# Fitting a minibinder to a TIGR01244 family protein

How does a small helical protein cover a surface that is partly greasy, partly charged and partly bare backbone? That is the problem posed by this site on a TIGR01244 family protein from Rhizobiaceae, where helices meet loops rich in glycine and proline.

Target sequence: MQVRDITPNFHVTGQLRPADISKAAEAGYCAVICMRPDGEGWGQPKFSEIEAAGKASNIAVHYIPVGGPAVPMEQARKLRALLNETEGPVLAFCASGQRCAGLYQMAQQFGG

The 80-residue starting binder: QSEAERLMGLTKEDIEEIKALAEELGLPLWYVFFYVLDIKAYEGDEEKRREILRSARRNARRFKSGDESEEEKMREFLEQ

Here is the predicted structure of the unmutated complex.
Amino acid sequence: MQVRDITPNFHVTGQLRPADISKAAEAGYCAVICMRPDGEGWGQPKFSEIEAAGKASNIAVHYIPVGGPAVPMEQARKLRALLNETEGPVLAFCASGQRCAGLYQMAQQFGG
Amino acid sequence: QSEAERLMGLTKEDIEEIKALAEELGLPLWYVFFYVLDIKAYEGDEEKRREILRSARRNARRFKSGDESEEEKMREFLEQ
């Protein structure tokens, strides 16, 4: 699992499997954010599987899909609100982590 | 230098590619922007690039229109 630190409290990575969620919990992440829309790639875990793994490991899992029909500014506002309510490091993922970084910049640069 | 160049490490060529692809595909800049970010992550892998573009076209058939102000903010981010 190659993780990039965008800030001390916002980290990004590529596709996670359900088994990786317990590792994220053990690493001290307060939450995981799935930013990859379901059905994007062959063999991609469904969000429901990631969510179930989060419940099993007592770590919050959120769905903020980017790259499908969702409006980026609305997703950026959701991310901003989530980060404001979360005290501690958050791990976001998509296919490669690049969309996560893009949405973070949108959330930080565009405000309100 | 645009905010996209400074904050995301995109080149002027990348930004022109985003605009050209959006026009070619009839898709919003914000839609194409996120797929181009994926393509850059796999630079040099033509099979992965084609897979990402196929996925973008598939998802575009389910596209619903977004807010015009969001599109203008995205243009500003890419150009200013």

Every structure and every verdict on binding here comes from computation, and none is measured. Each round mutates the template, the best binder so far, and is compared with it. Mutated positions always belong to the binder.

## Round 1: Positions 30 and 73

Problem: W30 rests on target P72, and K73 on target M73. Is a variant with W to Y at position 30 and K to R at position 73 predicted to be the better binder?

Solution: No, predicted comparable, so the template stays. Y30 keeps the proline contact, R73 shifts to target F110, and binder Y42 gains a hydrogen bond to the target's A95 backbone. The smaller ring seems sufficient.

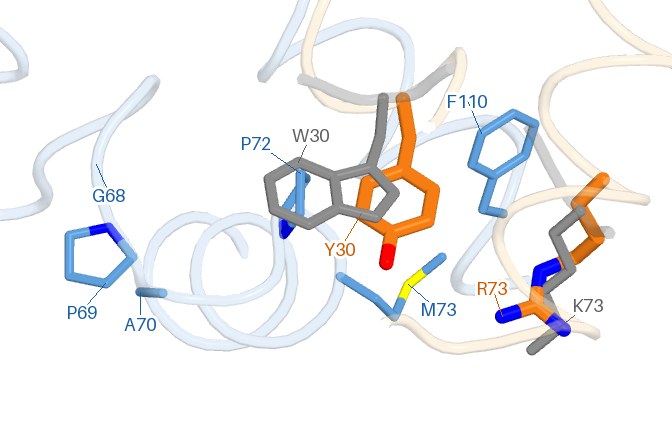
Positions 30 (W to Y) and 73 (K to R) near target P72, M73 and F110, with old side chains gray, new ones orange and target residues blue. Throughout, dashed lines are the polar contacts of just the one model drawn; the discussion ignores those that don't recur across predictions.

## Round 2: Positions 30, 33 and 34

Problem: W30 touches target P72, F33 grazes target G102, and F34 nestles among target V66, P72, R99, G102, L103 and M106. Are W to L at position 30, F to H at position 33 and F to R at position 34 likely to reinforce the interaction?

Solution: No, likely undermined severely. No reliable bound arrangement emerges. Pushing a positive charge into a greasy pocket beside target R99 is a plausible cause, though these helix 3 mutations come together.

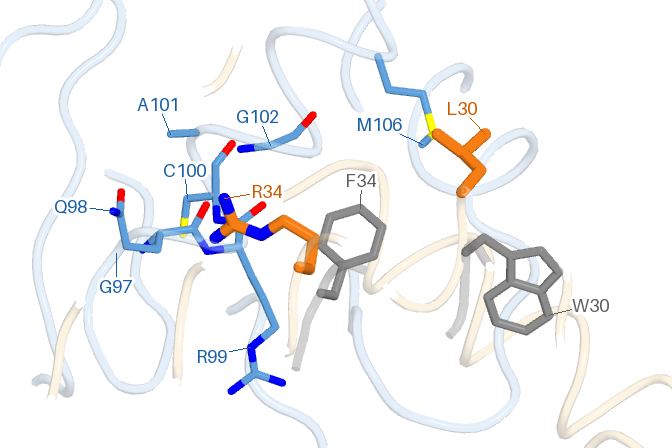
Positions 34 (F to R) and 30 (W to L), overlaid on the template's pose near target R99, G102 and M106.

## Round 3: Positions 3 and 73

Problem: E3, in helix 1, brushes target Q109, while K73 meets target M73. Which way does predicted binding move with E to L at position 3 and K to R at position 73?

Solution: Neither way, and the template stands. L3 still only brushes the glutamine. R73 again moves to target F110, and binder Y42 bonds to the target's A95 backbone, without evident benefit.

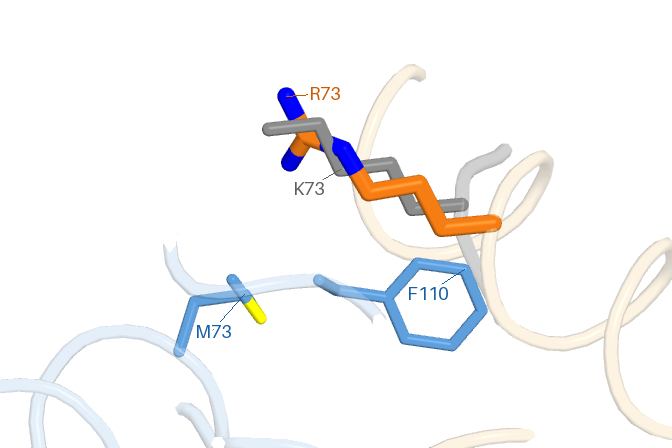
K to R at position 73, with target M73 and F110.

## Round 4: Positions 3 and 59

Problem: E3 scarcely reaches target Q109, and N59, in helix 4, skims target G67. What is the predicted effect of E to L at position 3 and N to M at position 59?

Solution: Strongly positive, and this becomes the template. L3 settles against target Q109, and M59 lies across target P37, E40 and G68. Binder Y35 now packs against and hydrogen-bonds to target E40, whose backbone also bonds to binder R58. Since L3 brought no evident gain in round 3, the likelier driver is methionine, long and flexible enough to bridge both loops.

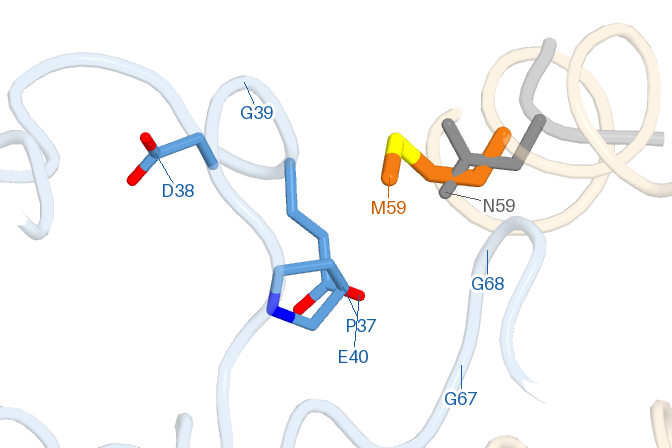
N to M at position 59, with target P37, E40, G67 and G68.

## Round 5: Positions 41 and 73

Problem: A41 lightly touches target S96 and Q98, and K73 now spans target M73 and F110. Do A to G at position 41 and K to R at position 73 enhance predicted binding?

Solution: No, it is diminished. The contacts persist and offer no explanation. Glycine may loosen helix 3, given that R73 seemed harmless earlier.

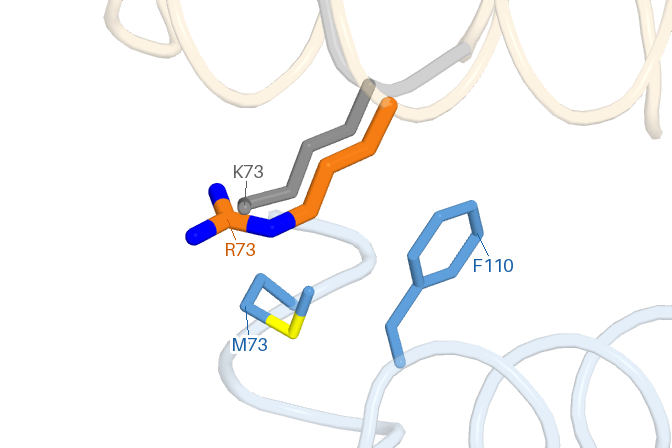
K to R at position 73, beside target M73 and F110.

## Round 6: Positions 59 and 62

Problem: M59 covers target P37, E40 and G68, while R62 touches target P69 and bonds to the target's D38 backbone. With M to I at position 59 and R to K at position 62, is stronger binding predicted?

Solution: No, modelled binding is weaker. I59 only skims target G67 and G68, K62 has no lasting contact, and binder Y31 and Y35 lose loop contacts. Both replacements may lack the necessary reach.

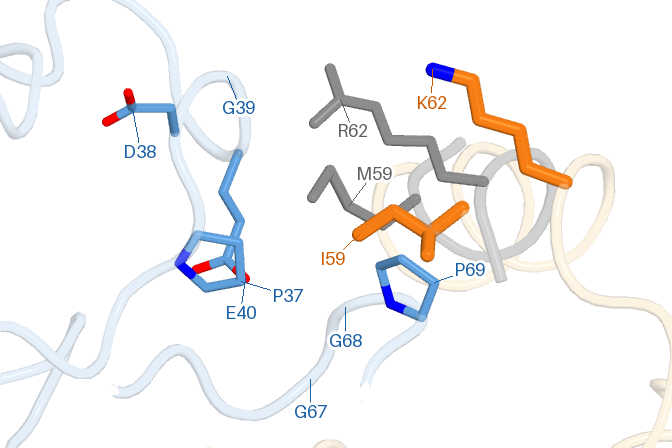
Positions 59 (M to I) and 62 (R to K), with target P37, E40 and P69.

## Round 7: Positions 37 and 38

Problem: L37 leans on target Q98. Binder D38 forms a salt bridge with target R99 and hydrogen-bonds to target S96, despite the like charge of target E40 nearby. Are L to N at position 37 and D to W at position 38 predicted to make a better binder?

Solution: No, predicted far worse. The binder cannot be placed reliably. Bulky tryptophan cannot form the salt bridge and asparagine offers less nonpolar surface, so either could contribute.

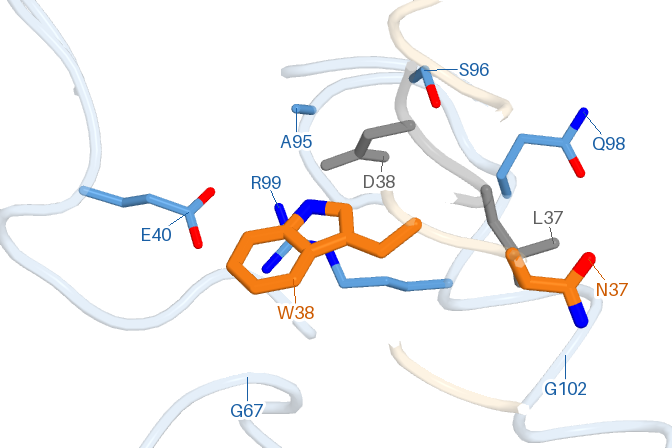
Positions 38 (D to W) and 37 (L to N), with target S96, Q98 and R99.

## Round 8: Positions 8 and 35

Problem: M8 sits on target A101, G102 and Q105. Y35 packs against target E40 and G67, hydrogen-bonding to that glutamate and the target's G68 backbone. Are M to Q at position 8 and Y to H at position 35 likely to reinforce the interaction?

Solution: No, likely undermined badly. No convincing complex forms. Glutamine may be too polar for its patch, and histidine too short to link the loops.

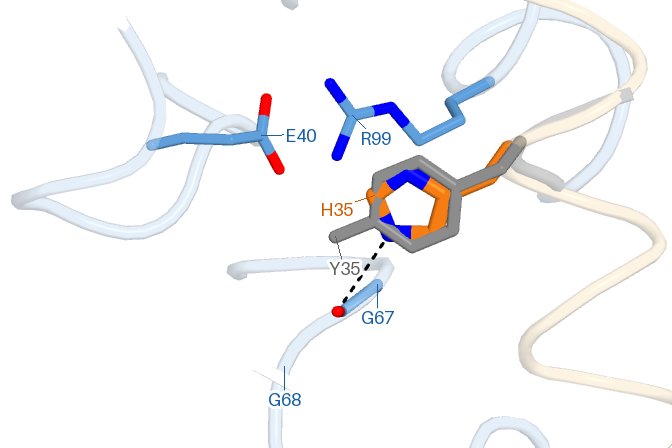
Y to H at position 35, with target E40, G67 and G68.

## Round 9: Positions 34 and 59

Problem: F34 fills the pocket around target V66 and L103, and M59 covers target P37, E40 and G68. Where does predicted binding go with F to Y at position 34 and M to I at position 59?

Solution: Sharply downward. The binder's placement becomes uncertain. Burying a hydroxyl may be costly, but I59, also present in round 6, could share the blame.

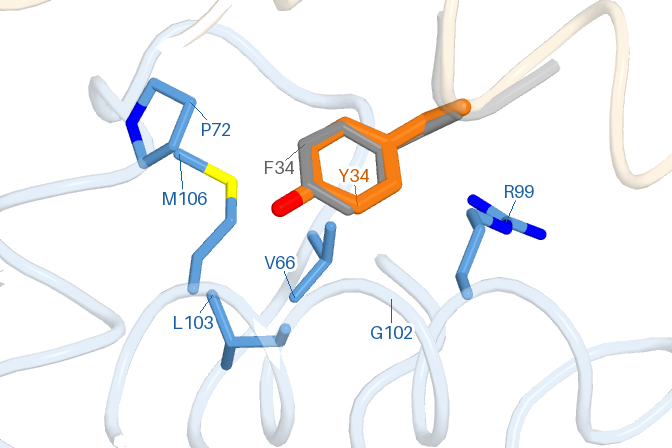
F to Y at position 34, with target V66, P72 and L103.

## Round 10: Positions 34 and 38

Problem: F34 occupies that same pocket, and binder D38 pairs with target R99. What is the predicted effect of F to H at position 34 and D to Y at position 38?

Solution: Strongly negative. H34 keeps only target V66 and R99. Y38 hydrogen-bonds to target R36 and touches target A95 and R99, but the salt bridge is gone, and binder L7, M8 and Y35 shed contacts. The new bond apparently cannot repay these losses.

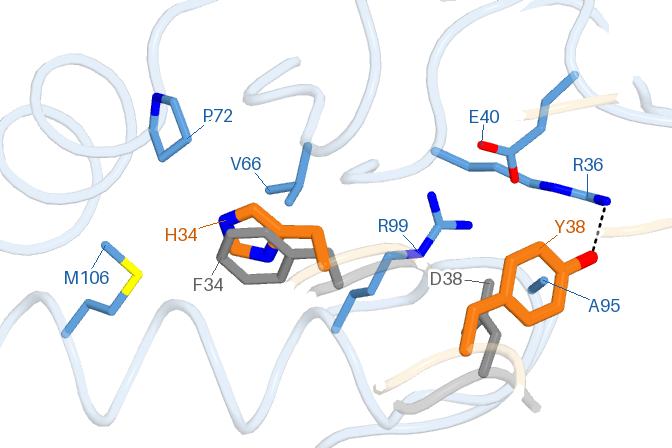
Positions 34 (F to H) and 38 (D to Y), with target R36, V66 and R99.

## Round 11: Positions 35 and 63

Problem: Y35 links target E40, G67 and G68, while F63, in a binder loop, touches target P69. Do Y to D at position 35 and F to Y at position 63 enhance predicted binding?

Solution: No, it is diminished. Neither new residue holds a contact, although binder W30, F33 and Y42 gain packing. Aspartate is probably too short, and target E40 may repel it.

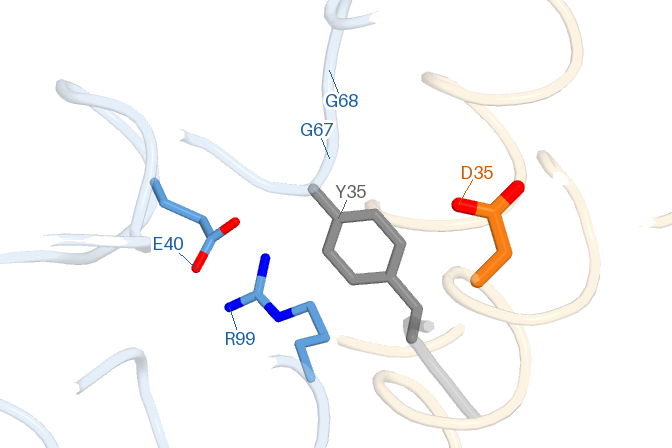
Y to D at position 35, with target E40, G67 and G68.

## Round 12: Positions 37 and 42

Problem: L37 meets target Q98, while Y42 touches target S96 and bonds to the target's A95 backbone. Is stronger binding predicted with L to E at position 37 and Y to F at position 42?

Solution: No, modelled binding is far weaker. There is no dependable pose to inspect. Charging a packing position, removing a hydrogen-bonding hydroxyl, or both could be responsible.

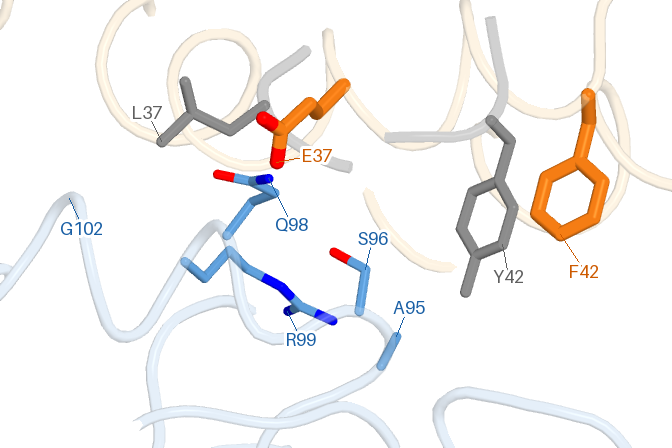
Positions 37 (L to E) and 42 (Y to F), overlaid on the template's pose near target A95, S96 and Q98.

## Round 13: Positions 37 and 41

Problem: L37 rests on target Q98, and A41 grazes target S96 and Q98. Are L to I at position 37 and A to F at position 41 predicted to make a better binder?

Solution: No, predicted comparable, so neither is kept. I37 preserves the contact and F41 packs against target S96 and Q98. This edge seems to accept nonpolar bulk without rewarding it.

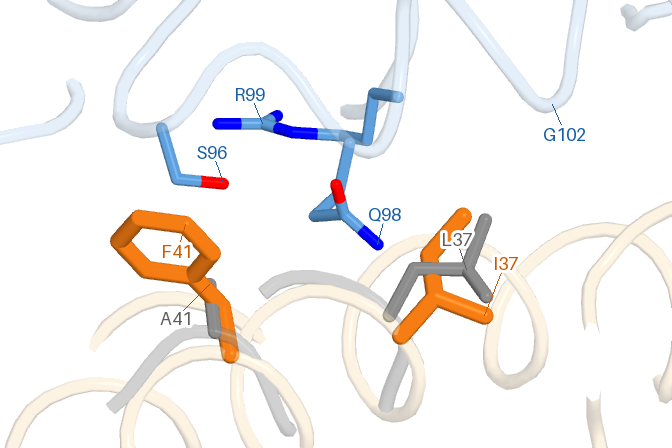
Positions 37 (L to I) and 41 (A to F), with target S96 and Q98.

## Round 14: Positions 34 and 62

Problem: F34 reaches into the pocket at target V66 and L103, and R62 engages target D38 and P69. Are F to V at position 34 and R to T at position 62 likely to reinforce the interaction?

Solution: No, likely undermined greatly. The complex has no trustworthy arrangement. Valine probably underfills the pocket, and both replacements branch near the backbone, which helices tend to dislike.

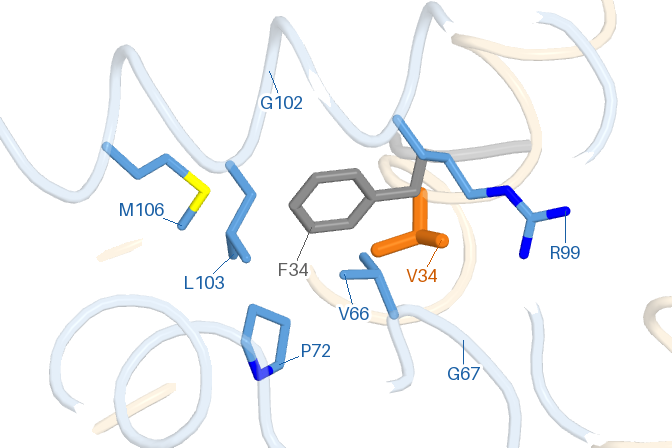
F to V at position 34, with target V66, L103 and M106.

## Round 15: Positions 8 and 30

Problem: M8 lies on target A101, G102 and Q105, and W30 on target P72. Which way does predicted binding move with M to L at position 8 and W to Y at position 30?

Solution: Sharply upward, giving a new template. Both residues keep their partners. Binder F77 gains target M106, while F34 loses target G102 and M106, and binder F63 leaves target P69. These shifts do not readily explain the gain. Round 1, where Y30 showed no benefit, hints at leucine, which may fit the shallow patch with less flexibility to surrender.

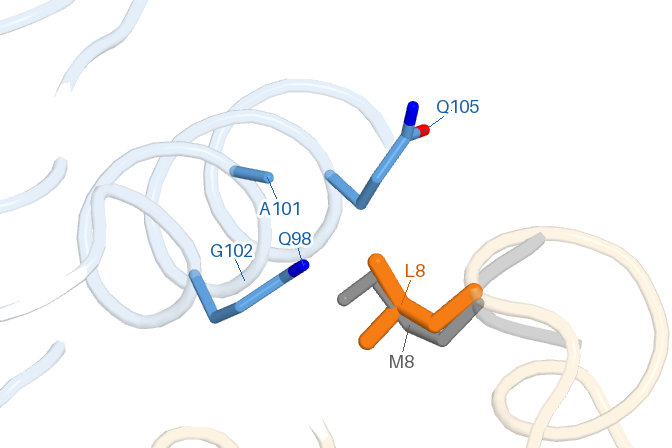
M to L at position 8, with target A101, G102 and Q105.

## Round 16: Positions 23, 39 and 62

Problem: E23 and I39 make no lasting target contact, while R62 touches target P69 and bonds to the target's D38 backbone. What is the predicted effect of E to K at position 23, I to M at position 39 and R to Y at position 62?

Solution: Positive, and all three join the template. Y62 loses the hydrogen bond but stays on the proline, a common partner for aromatic rings. K23 and M39 remain off the interface yet could act through the fold, so the credit is unresolved.

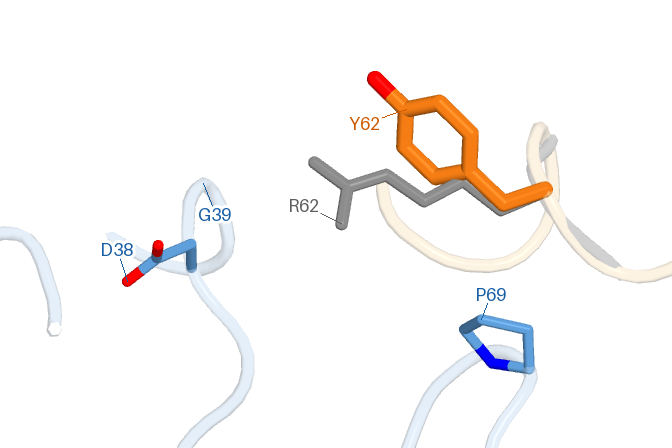
R to Y at position 62, with target D38, G39 and P69.

## Round 17: Positions 38, 55 and 76

Problem: Binder D38 engages target S96 and R99, S55 bonds to the target's E40 backbone, and E76 touches target F110. Do D to F at position 38, S to L at position 55 and E to I at position 76 enhance predicted binding?

Solution: No, it is greatly diminished. No reliable placement survives. Greasy side chains cannot supply the salt bridge or hydrogen bonds, a likely reason for the drop.

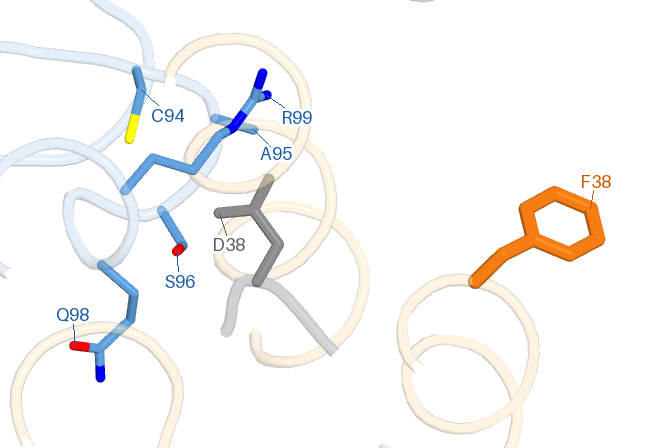
D to F at position 38, overlaid on the template's pose near target S96 and R99.

## Round 18: Positions 7 and 77

Problem: L7 touches target Q105, and F77, in helix 5, lies against target M106 and F110. Is stronger binding predicted with L to H at position 7 and F to Y at position 77?

Solution: No, modelled binding is much weaker. H7 shifts to target Q109, and Y77 keeps only target F110, which binder E76 lets go. Added polarity may spoil the packing at either position.

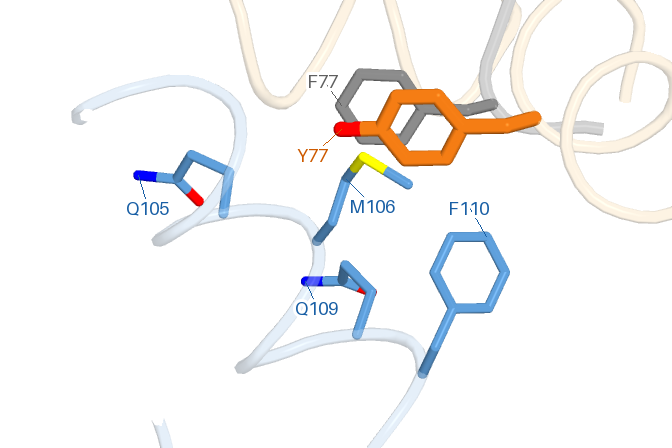
F to Y at position 77, with target M106 and F110.

## Round 19: Positions 35 and 76

Problem: Y35 bridges target E40, G67 and G68, and E76 meets target F110. Are Y to D at position 35 and E to K at position 76 predicted to make a better binder?

Solution: No, predicted far worse. Neither replacement keeps a contact, and binder S55 and M59 lose packing on the loop carrying target E40. As in round 11, a short acid seems ill suited beside that glutamate, though K76 may contribute.

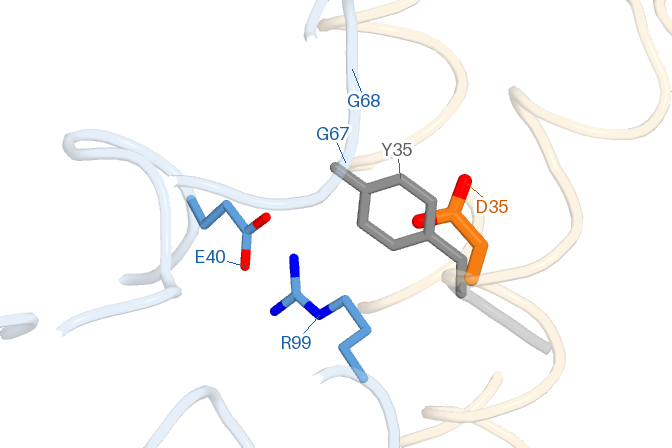
Y to D at position 35, near target E40, G68 and R99.

## What this target wants

The best design is the template from round 16, predicted to bind far better than the start. It carries L3, L8, K23, Y30, M39, M59 and Y62.

Final sequence: QSLAERLLGLTKEDIEEIKALAKELGLPLYYVFFYVLDMKAYEGDEEKRREILRSARRMARYFKSGDESEEEKMREFLEQ

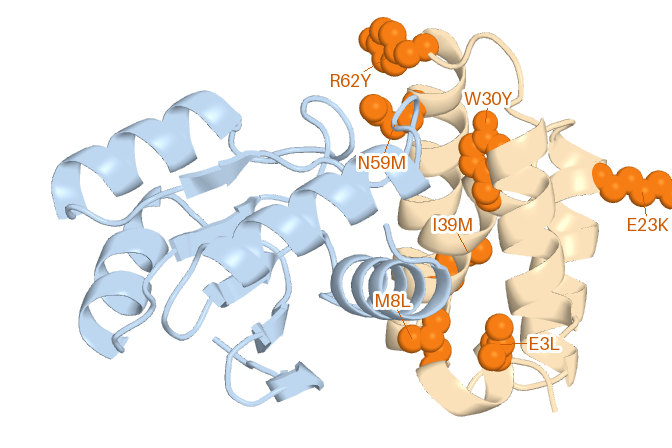
The final complex, with the target pale blue, the binder pale orange and side chains that differ from the start as orange spheres.

The predictions favor an interface centered on binder helix 3. It needs phenylalanine at 34 for the nonpolar pocket, tyrosine at 35 to link target E40 and G68, and aspartate at 38 to pair with target R99. Beside them, leucine or isoleucine suits 37, and an aromatic ring suits 30.

Around that center, they favor leucines at 7 and 8 against the target helix, methionine at 59 across the loops, and phenylalanine at 77 on target M106 and F110.

Because mutations come in groups, each preference is an inference. Still, the predictions argue against smaller or more polar residues at 34 and 35, aromatics at 38, glycine at 41, isoleucine at 59, and added polarity at 7, 8, 37 or 77.